Mutations in a minibinder against a DUF559 domain-containing protein

The target was a DUF559 domain-containing protein from Cystobacterineae, and the sequence used may represent a single domain of it.

Target sequence: MPKRKNVVSGDVPEHMKDLAQENRENPTEAEAILWKQLMNKNLGVTFWRQHCLNIDDHNYIVDFFCESLNLVVEVDGPAHQFNQKNDAIREWRIKKLGTRMMRFSNEEVLKNPKRVANKILNAMNEI

Starting binder, 65 residues: MSREAVISAMEFVLRAPEKGNLEAIKIGYAGLKRMLPSVKDPNFRQKLERFLRFAERYLEKHEKQ

Co-folded model of the target and the binder:
């Protein structure tokens, strides 16, 4: 059964779909490298990249999403910290509905993408 | 220019279409363009550049109306 791309519960505004598409067309190097590990059910489940989530009338785009496991995976630079208020609120909203989040630095993905993929696979098997 | 200021401006622009506020998008886009040269991190700069392309396309689409 095919899963909806770019849509979770509720309608996502068209401009959010357009931004997600722009991001898919112009991935960062780390995003592209990690996608090669996740695409085509390489870990046994389907991931969607640059996926829109609607949570309590807030729209977010996440780097990678597996709907069957309710799992978000994100790649971020070294300056991305939980001490930023807006990032903390976003993470809290995503997690409060039972969504799991994993974050990896750009350096981790660039240096050893296979190790990152194995960490994701191990987290999947702990469900 | 701080990373937090850039992120806040991007979020402001992203939420403006839901309110039909084209002027807010124009103002935020101009501000983000001014911030771009000060963004040193290549990964974050690329994310800002693709966001600016999105905003440009949005403005082009809706200003013709």
């Amino acid at each position: 059964m095919p899963k909806r791309k770019n849509v979770v519960s509720g309608d996502v505004p068209e401009h959010m779909k357009d931004l997600a598409q722009e991001n898919r067309e112009n991935p960062t190097e780390a995003e592209a490298i990690l996608w090669k590990q996740l695409m085509n059910k390489n870990l046994g489940v389907t991931f969607w990249r640059q996926h829109c989530l609607n949570i309590d009338d807030h729209n977010y785009i996440v780097d990678f999403f597996c709907e069957s496991l309710n799992l978000v995976v994100e790649v971020d630079g070294p300056a991305h910290q939980f001490n930023q208020k807006n990032d903390a609120i976003r993470e809290w909203r995503i997690k409060k509905l039972g969504t799991r989040m994993m974050r990896f630095s750009n350096e981790e993905v660039l240096k050893n993408p296979k190790r990152v993929a194995n960490k994701i696979l191990n987290a999947m098997n702990e469900i | 220019m701080s990373r937090e200021a850039v992120i806040s401006a991007m979020e402001f622009v992203l939420r403006a279409p839901e309110k039909g506020n084209l002027e807010a998008i124009k103002i935020g886009y101009a501000g983000l363009k001014r911030m771009l040269p000060s963004v040193k991190d290549p990964n974050f700069r690329q994310k800002l550049e693709r966001f600016l392309r999105f905003a440009e396309r949005y403005l082009e689409k809706h200003e013709k109306q």

The site included a helical stretch of the target carrying H15, D18, L19, E22 and N23, the following loop from N26 to T28, and E31, with A79, N86 and N106 also in reach. The binder met it with its first and third helices. All structures and binding changes described here were predicted by computation, and none was observed experimentally. Each mutant was built on the best design so far, called the template, and compared with it. Mutations always refer to the binder.

The first mutant combined R3Q, E4V, R50K and K61F. Binder R3 and E4 had rested on target A79 and Q84, while K61 grazed target E14 and D18. Binder R50, in the third helix, had hydrogen-bonded to target N23 and the N26 backbone and formed a salt bridge with E31. Predicted binding was far weaker, and no reliable complex emerged. Lysine keeps the charge of arginine but lacks its broad hydrogen-bonding head, a possible cause among several.

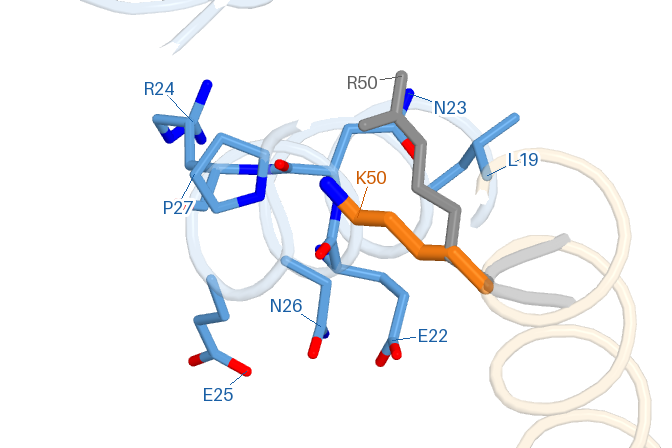
R50K overlaid on the template pose near target E22, N23 and N26, with the old side chain gray, the new one orange and target residues blue. The close-ups each come from a single predicted structure, whose polar contacts are dashed; only those that persist from model to model count as bonds in the text.

E18Y and R57T replaced a first-helix glutamate that touched target H15 and hydrogen-bonded to N59, and a third-helix arginine paired with target E22. The calculation strongly disfavored the pair and could not place the binder with confidence. Threonine cannot form a salt bridge, and tyrosine may have been too bulky beside target H15.

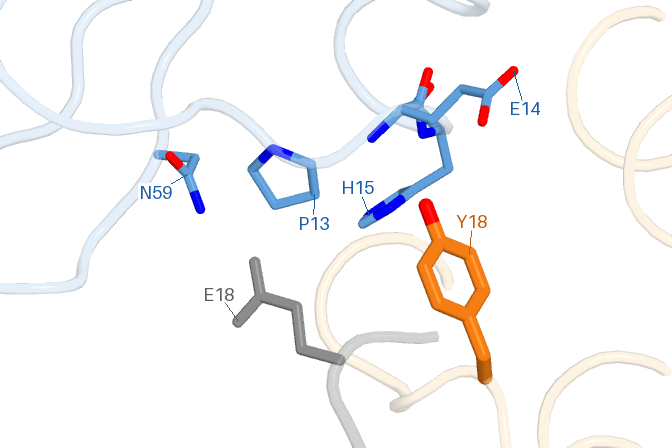
E18Y overlaid on the template pose near target H15 and N59.

E18D shortened the same glutamate, while R50W replaced the arginine that linked target N23, N26 and E31. This mutant was also heavily disfavored by the calculation, with no dependable pose. A large, neutral indole seemed a poor substitute in so polar a spot, although the mutations were not separated.

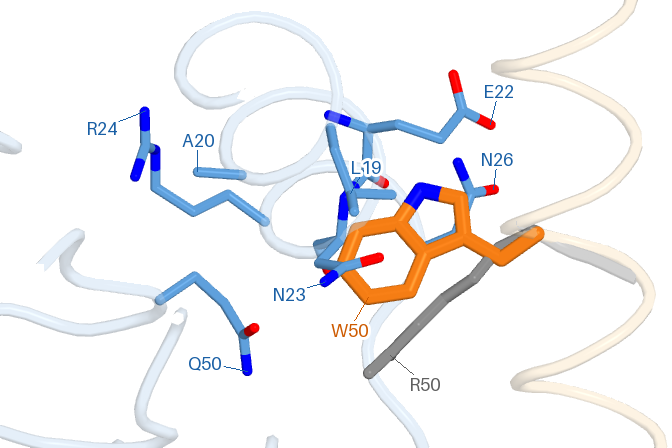
R50W overlaid on the template pose near target L19, N23 and N26.

Q46R and R57K both lay in the third helix. The glutamine had hydrogen-bonded to the target P27 backbone and leaned on T28, and the arginine had paired with target E22. Predicted binding was stronger, and this mutant became the template. Binder R46 kept the glutamine's contacts and also lay against target N26, while K57 preserved the salt bridge. Fuller coverage of the loop may have helped, but neither mutation was tested alone.

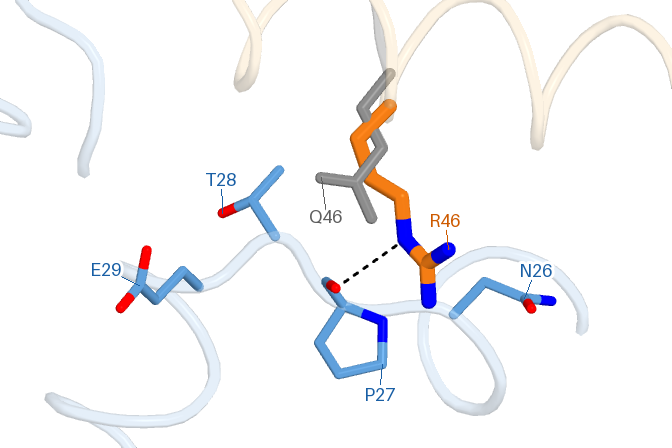
Q46R beside target N26, P27 and T28.

F51R and Y58F altered aromatic residues that had rested on target L19 and H15, respectively. The result was much weaker predicted binding and an uncertain placement. Putting a charge against the target's leucine was plausibly more disruptive than removing a tyrosine hydroxyl.

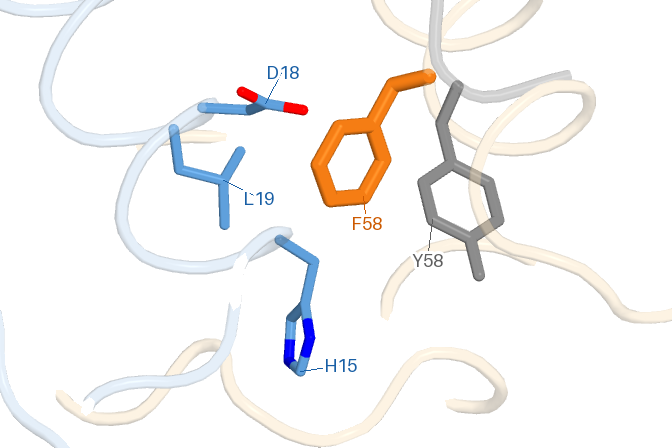
Y58F beside target H15, D18 and L19.

The next mutant carried P17R, R50E, R53V and Y58A. Binder P17 and Y58 had both touched target H15, R53 had paired with target E22, and R50 had held target N23, N26 and E31. The calculation strongly disfavored it and found no trustworthy arrangement. Glutamate would be expected to repel target E31, valine cannot pair with target E22, and alanine offers H15 little surface.

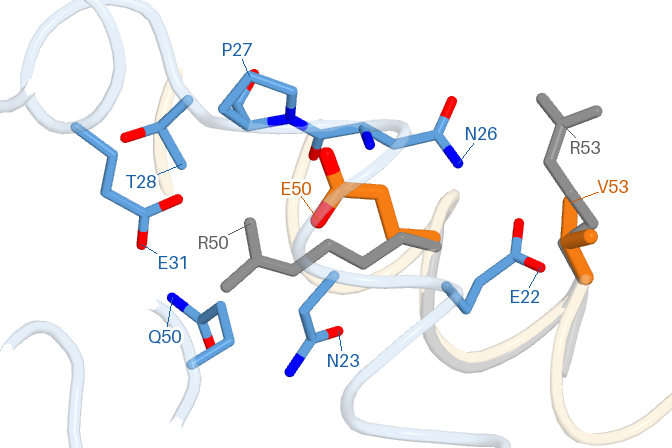
R50E and R53V overlaid on the template pose near target E22, N23, N26 and E31.

E4V replaced a residue that only brushed target F82 in this template, and R50F put a phenyl ring in place of the arginine paired with target E31. Predicted binding fell sharply, leaving the pose unresolved. Phenylalanine can supply neither the arginine's charge nor its side-chain hydrogen bonds, making it the likelier cause.

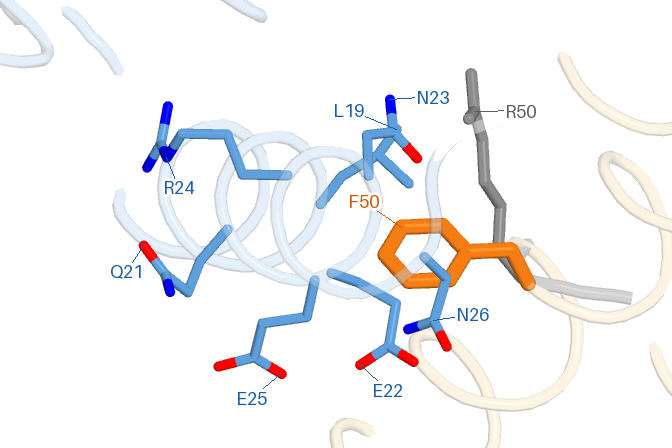
R50F overlaid on the template pose near target E22, N23 and N26.

L14F was then combined with R50N. The first-helix leucine had lain against target M16 and L19, with a backbone hydrogen bond to H15, and the arginine had its usual three partners. Predicted binding was far weaker. Binder F14 retained the nonpolar contacts but not the hydrogen bond. Binder N50 still bonded to target N23 and N26, while the salt bridge to E31 passed to binder K47. This suggested that those hydrogen bonds alone could not stand in for arginine, although L14F may have shared the blame.

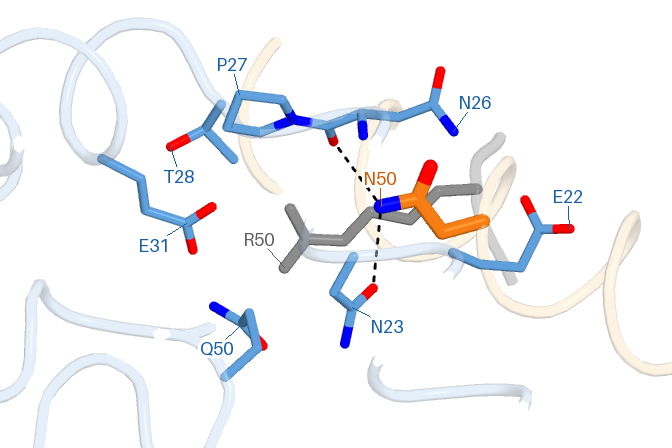
R50N beside target N23, N26 and E31.

R3Y and P17H changed opposite ends of the first helix. In this template, binder R3 had paired with target D76 and touched F82, and P17 had sat against target H15. The calculation disfavored the mutant by a wide margin and gave no credible complex. The lost charge or crowding at target H15 could have been responsible.

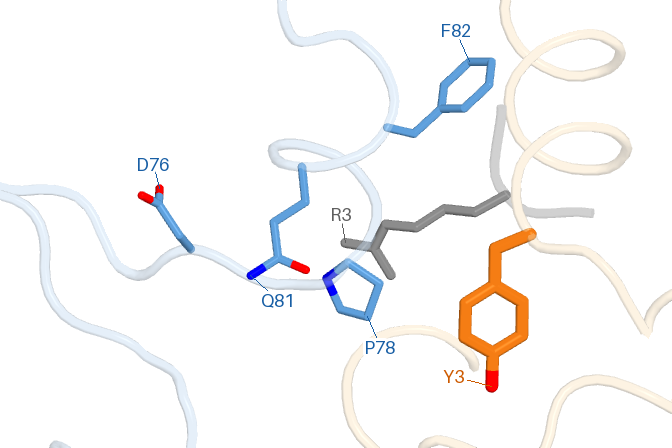
R3Y beside target D76, P78 and F82.

R50T and F54G removed the arginine reaching target N23, N26 and E31, along with a ring that covered target H15, D18, L19 and E22. Much weaker binding was predicted, and the binder's position was uncertain. Both replacements were probably too small to fill the space, and glycine also tends to destabilize helices.

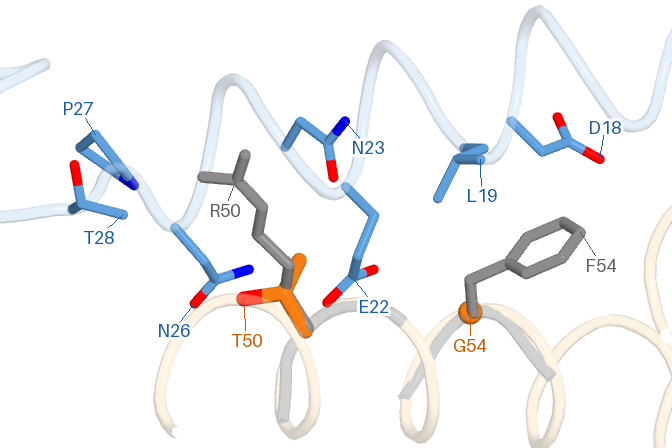
R50T and F54G overlaid on the template pose near target L19, E22, N23 and N26.

R3Q and K61G replaced peripheral residues that had formed salt bridges with target D76 and E14, respectively. Predicted binding was weaker, though less drastically so. Binder Q3 only skimmed target P78, and G61 made no lasting contact. The lost ion pairs or a less stable third helix might account for the decline.

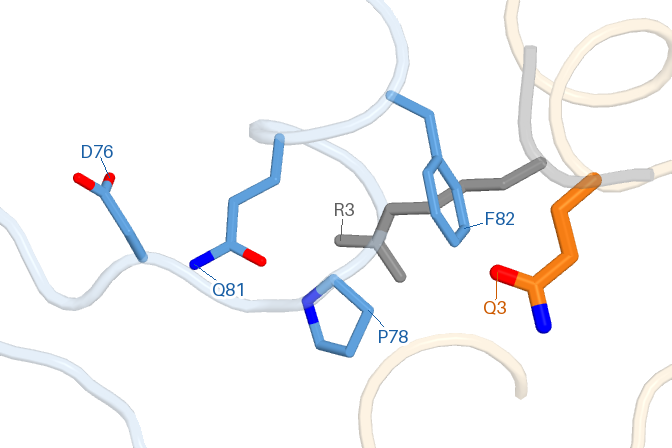
R3Q beside target D76, P78 and F82.

R3E, E4K, I7V and N43D were introduced together. Binder R3 had contacted target D76 and F82, E4 had grazed F82, I7 had no stable partner, and N43 had rested on target N106. The calculation favored this mutant, which became the template. Binder D43 hydrogen-bonded to target T28 and N106, V7 met target N83, and E3 and K4 stayed near F82. Binder D41 and F44 gained contact with target P78 and A79, and R15 bonded to the target N59 backbone, while L14 left target L19. Aspartate's ability to accept hydrogen bonds may have helped, although its share was not isolated. The salt bridge to target D76 was evidently dispensable here.

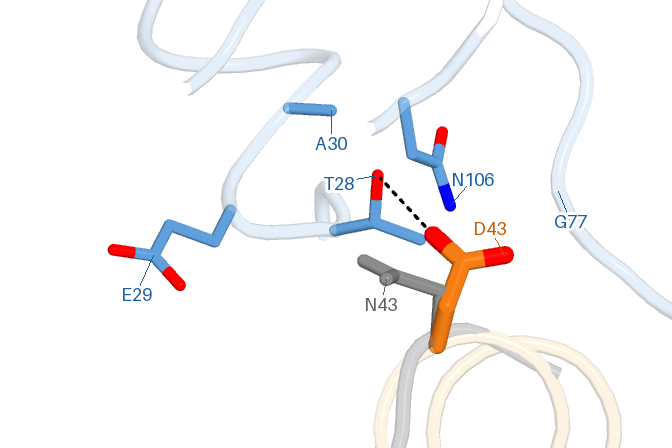
N43D beside target T28 and N106.

F44L reduced the ring now touching target A79, and R50K again replaced the arginine bound to target N23, N26 and E31. Predicted binding dropped steeply, with no settled pose. Lysine had now been disfavored in two different combinations, suggesting that positive charge alone was insufficient at binder position 50.

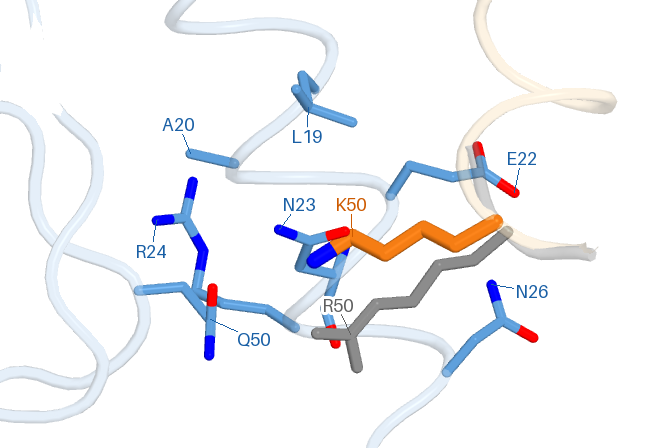
R50K overlaid on the template pose near target E22, N23 and N26.

R53K and K57Y changed the two residues that formed salt bridges with target E22. This pair was strongly disfavored by the calculation. The binder shifted, with K53 touching target E22 without an ion pair and Y57 only brushing target D18. Leaving the glutamate without a charged partner was a likely cause.

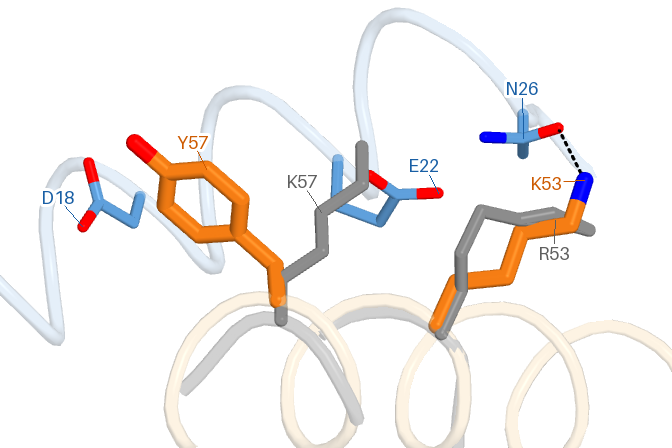
R53K and K57Y beside target D18, E22 and N26.

F54W enlarged the ring spanning target H15, D18, L19 and E22, and K61L replaced a lysine paired in this template with target D18. Predicted binding was essentially unchanged, so the template was retained. Binder W54 kept the ring's contacts and added a hydrogen bond to the target H15 backbone, while L61 had no persistent partner. Either both effects were small or they offset each other.

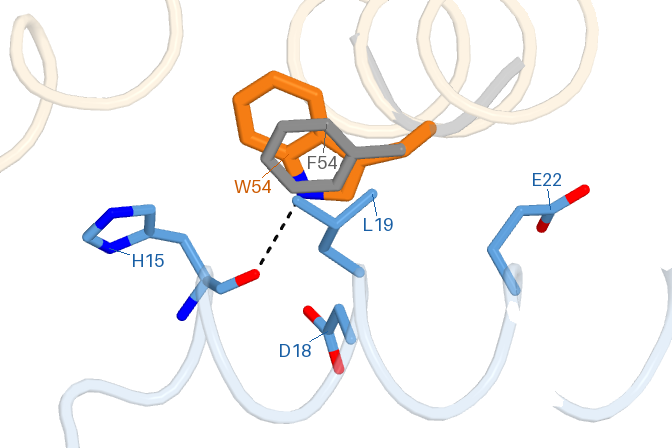
F54W beside target H15, D18, L19 and E22.

Another mutant combined L14Y, R15W, F51Q and K61F. Binder L14 had contacted target H15 and M16, R15 the target N59 backbone, F51 target L19, and K61 target D18. The calculation heavily disfavored it. The pose moved, bringing binder Y14 and W15 against target N86 and binder F61 against target H15. Binder Q51 lost touch with the target, and D43 lost its hydrogen bond to target T28. The new aromatic contacts apparently could not make up for those displaced.

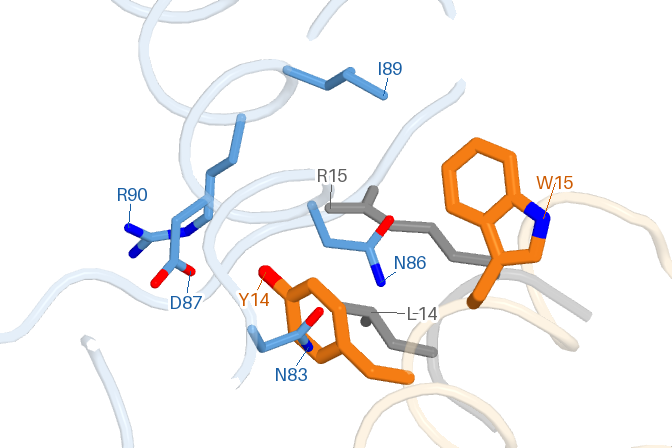
L14Y and R15W near target N83, N86 and I89, with the template overlaid on the new pose.

P17A and E18D altered neighboring residues that had both rested against target H15. Stronger binding was predicted, and the mutant became the template. Binder A17 kept its contact, and D18 hydrogen-bonded to the histidine. Binder E11 bonded to target N86, and L14 returned to target L19 while leaving H15 and M16; the bond from binder R15 to target N59 was lost. The shorter acid may have suited the histidine better, or alanine may have relaxed the local backbone. The earlier loss with E18D therefore more likely reflected R50W.

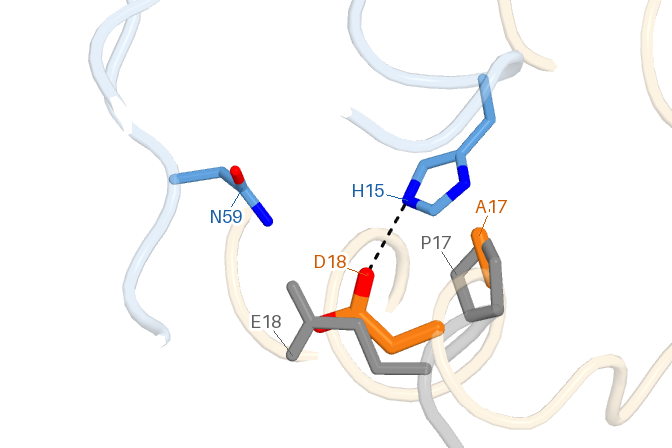
P17A and E18D beside target H15 and N59.

S8G, in the first helix, and K40T, in a loop, changed residues with no consistent target contact. The calculation showed no appreciable preference, and the template stood. Neither new residue engaged the target, which probably explained the neutral result.

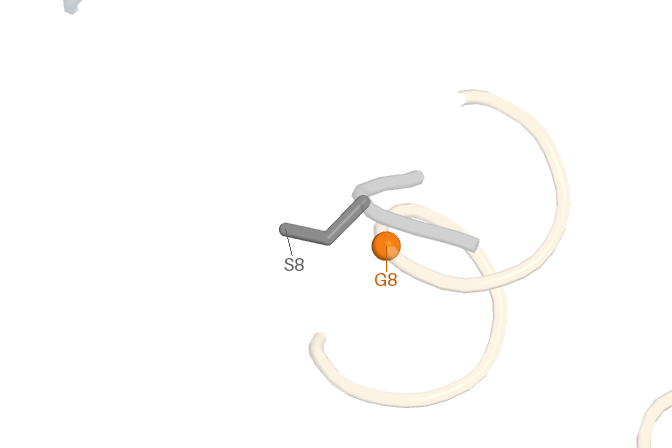
S8G, with no target residue close enough to be drawn.

R50Q, F51Y, R53V and Y58L all fell in the third helix, where the original residues had engaged, in order, the target N23, N26 and E31 cluster, L19, E22 and H15. Predicted binding was far weaker, and no convincing complex formed. Removing the charges that faced target E22 and E31 offered a plausible explanation, though the aromatic changes may have contributed.

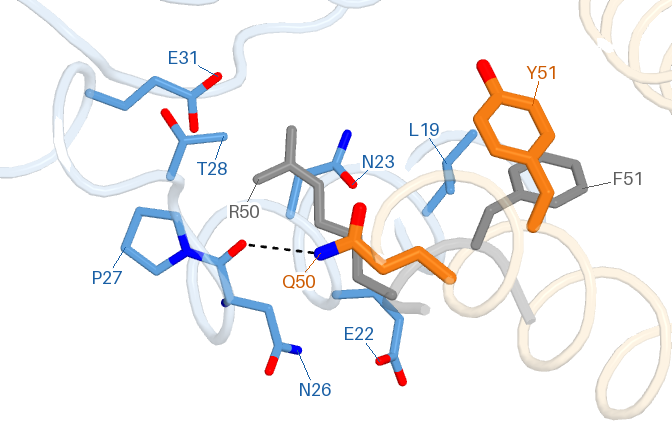
R50Q and F51Y beside target L19, E22, N23, N26 and E31.

The best design overall was the template established by P17A and E18D, which also carried R3E, E4K, I7V, N43D, Q46R and R57K. Its interface was modelled with confidence, and its predicted binding was far stronger than that of the starting binder.

Final binder: MSEKAVVSAMEFVLRAADKGNLEAIKIGYAGLKRMLPSVKDPDFRRKLERFLRFAEKYLEKHEKQ

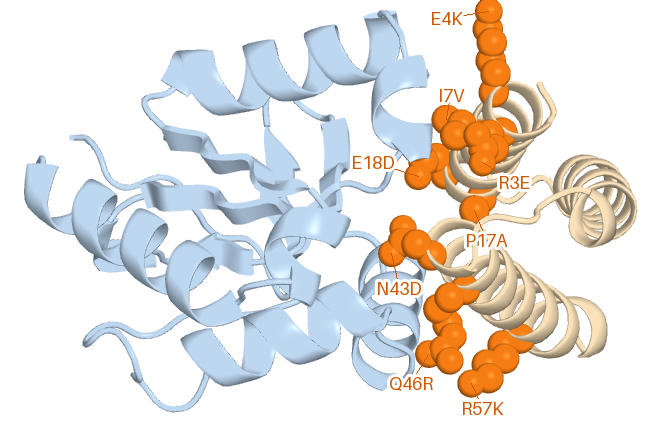
The final complex, with the target pale blue, the binder pale orange and side chains that differ from the start shown as orange spheres.

Taken together, the predictions favored arginine at binder position 50, where it reached target N23, N26 and E31 at once. Every mutant that replaced it was strongly disfavored, although each carried other mutations too. Target E22 appeared to need basic partners, supplied by binder R53 and either lysine or arginine at position 57. Around target H15 and L19, the preferred designs kept binder L14, F51, F54 and Y58, with tryptophan tolerated at position 54 alongside K61L. The favored combinations also placed binder A17 and D18 against target H15, and binder R46 and D43 along the target loop at T28. Binder positions 8 and 40 tolerated the changes tried. The predictions argued against removing the charges facing target E22 and E31, putting strongly polar side chains at binder position 51, or adding bulk at binder positions 14, 17 and 18.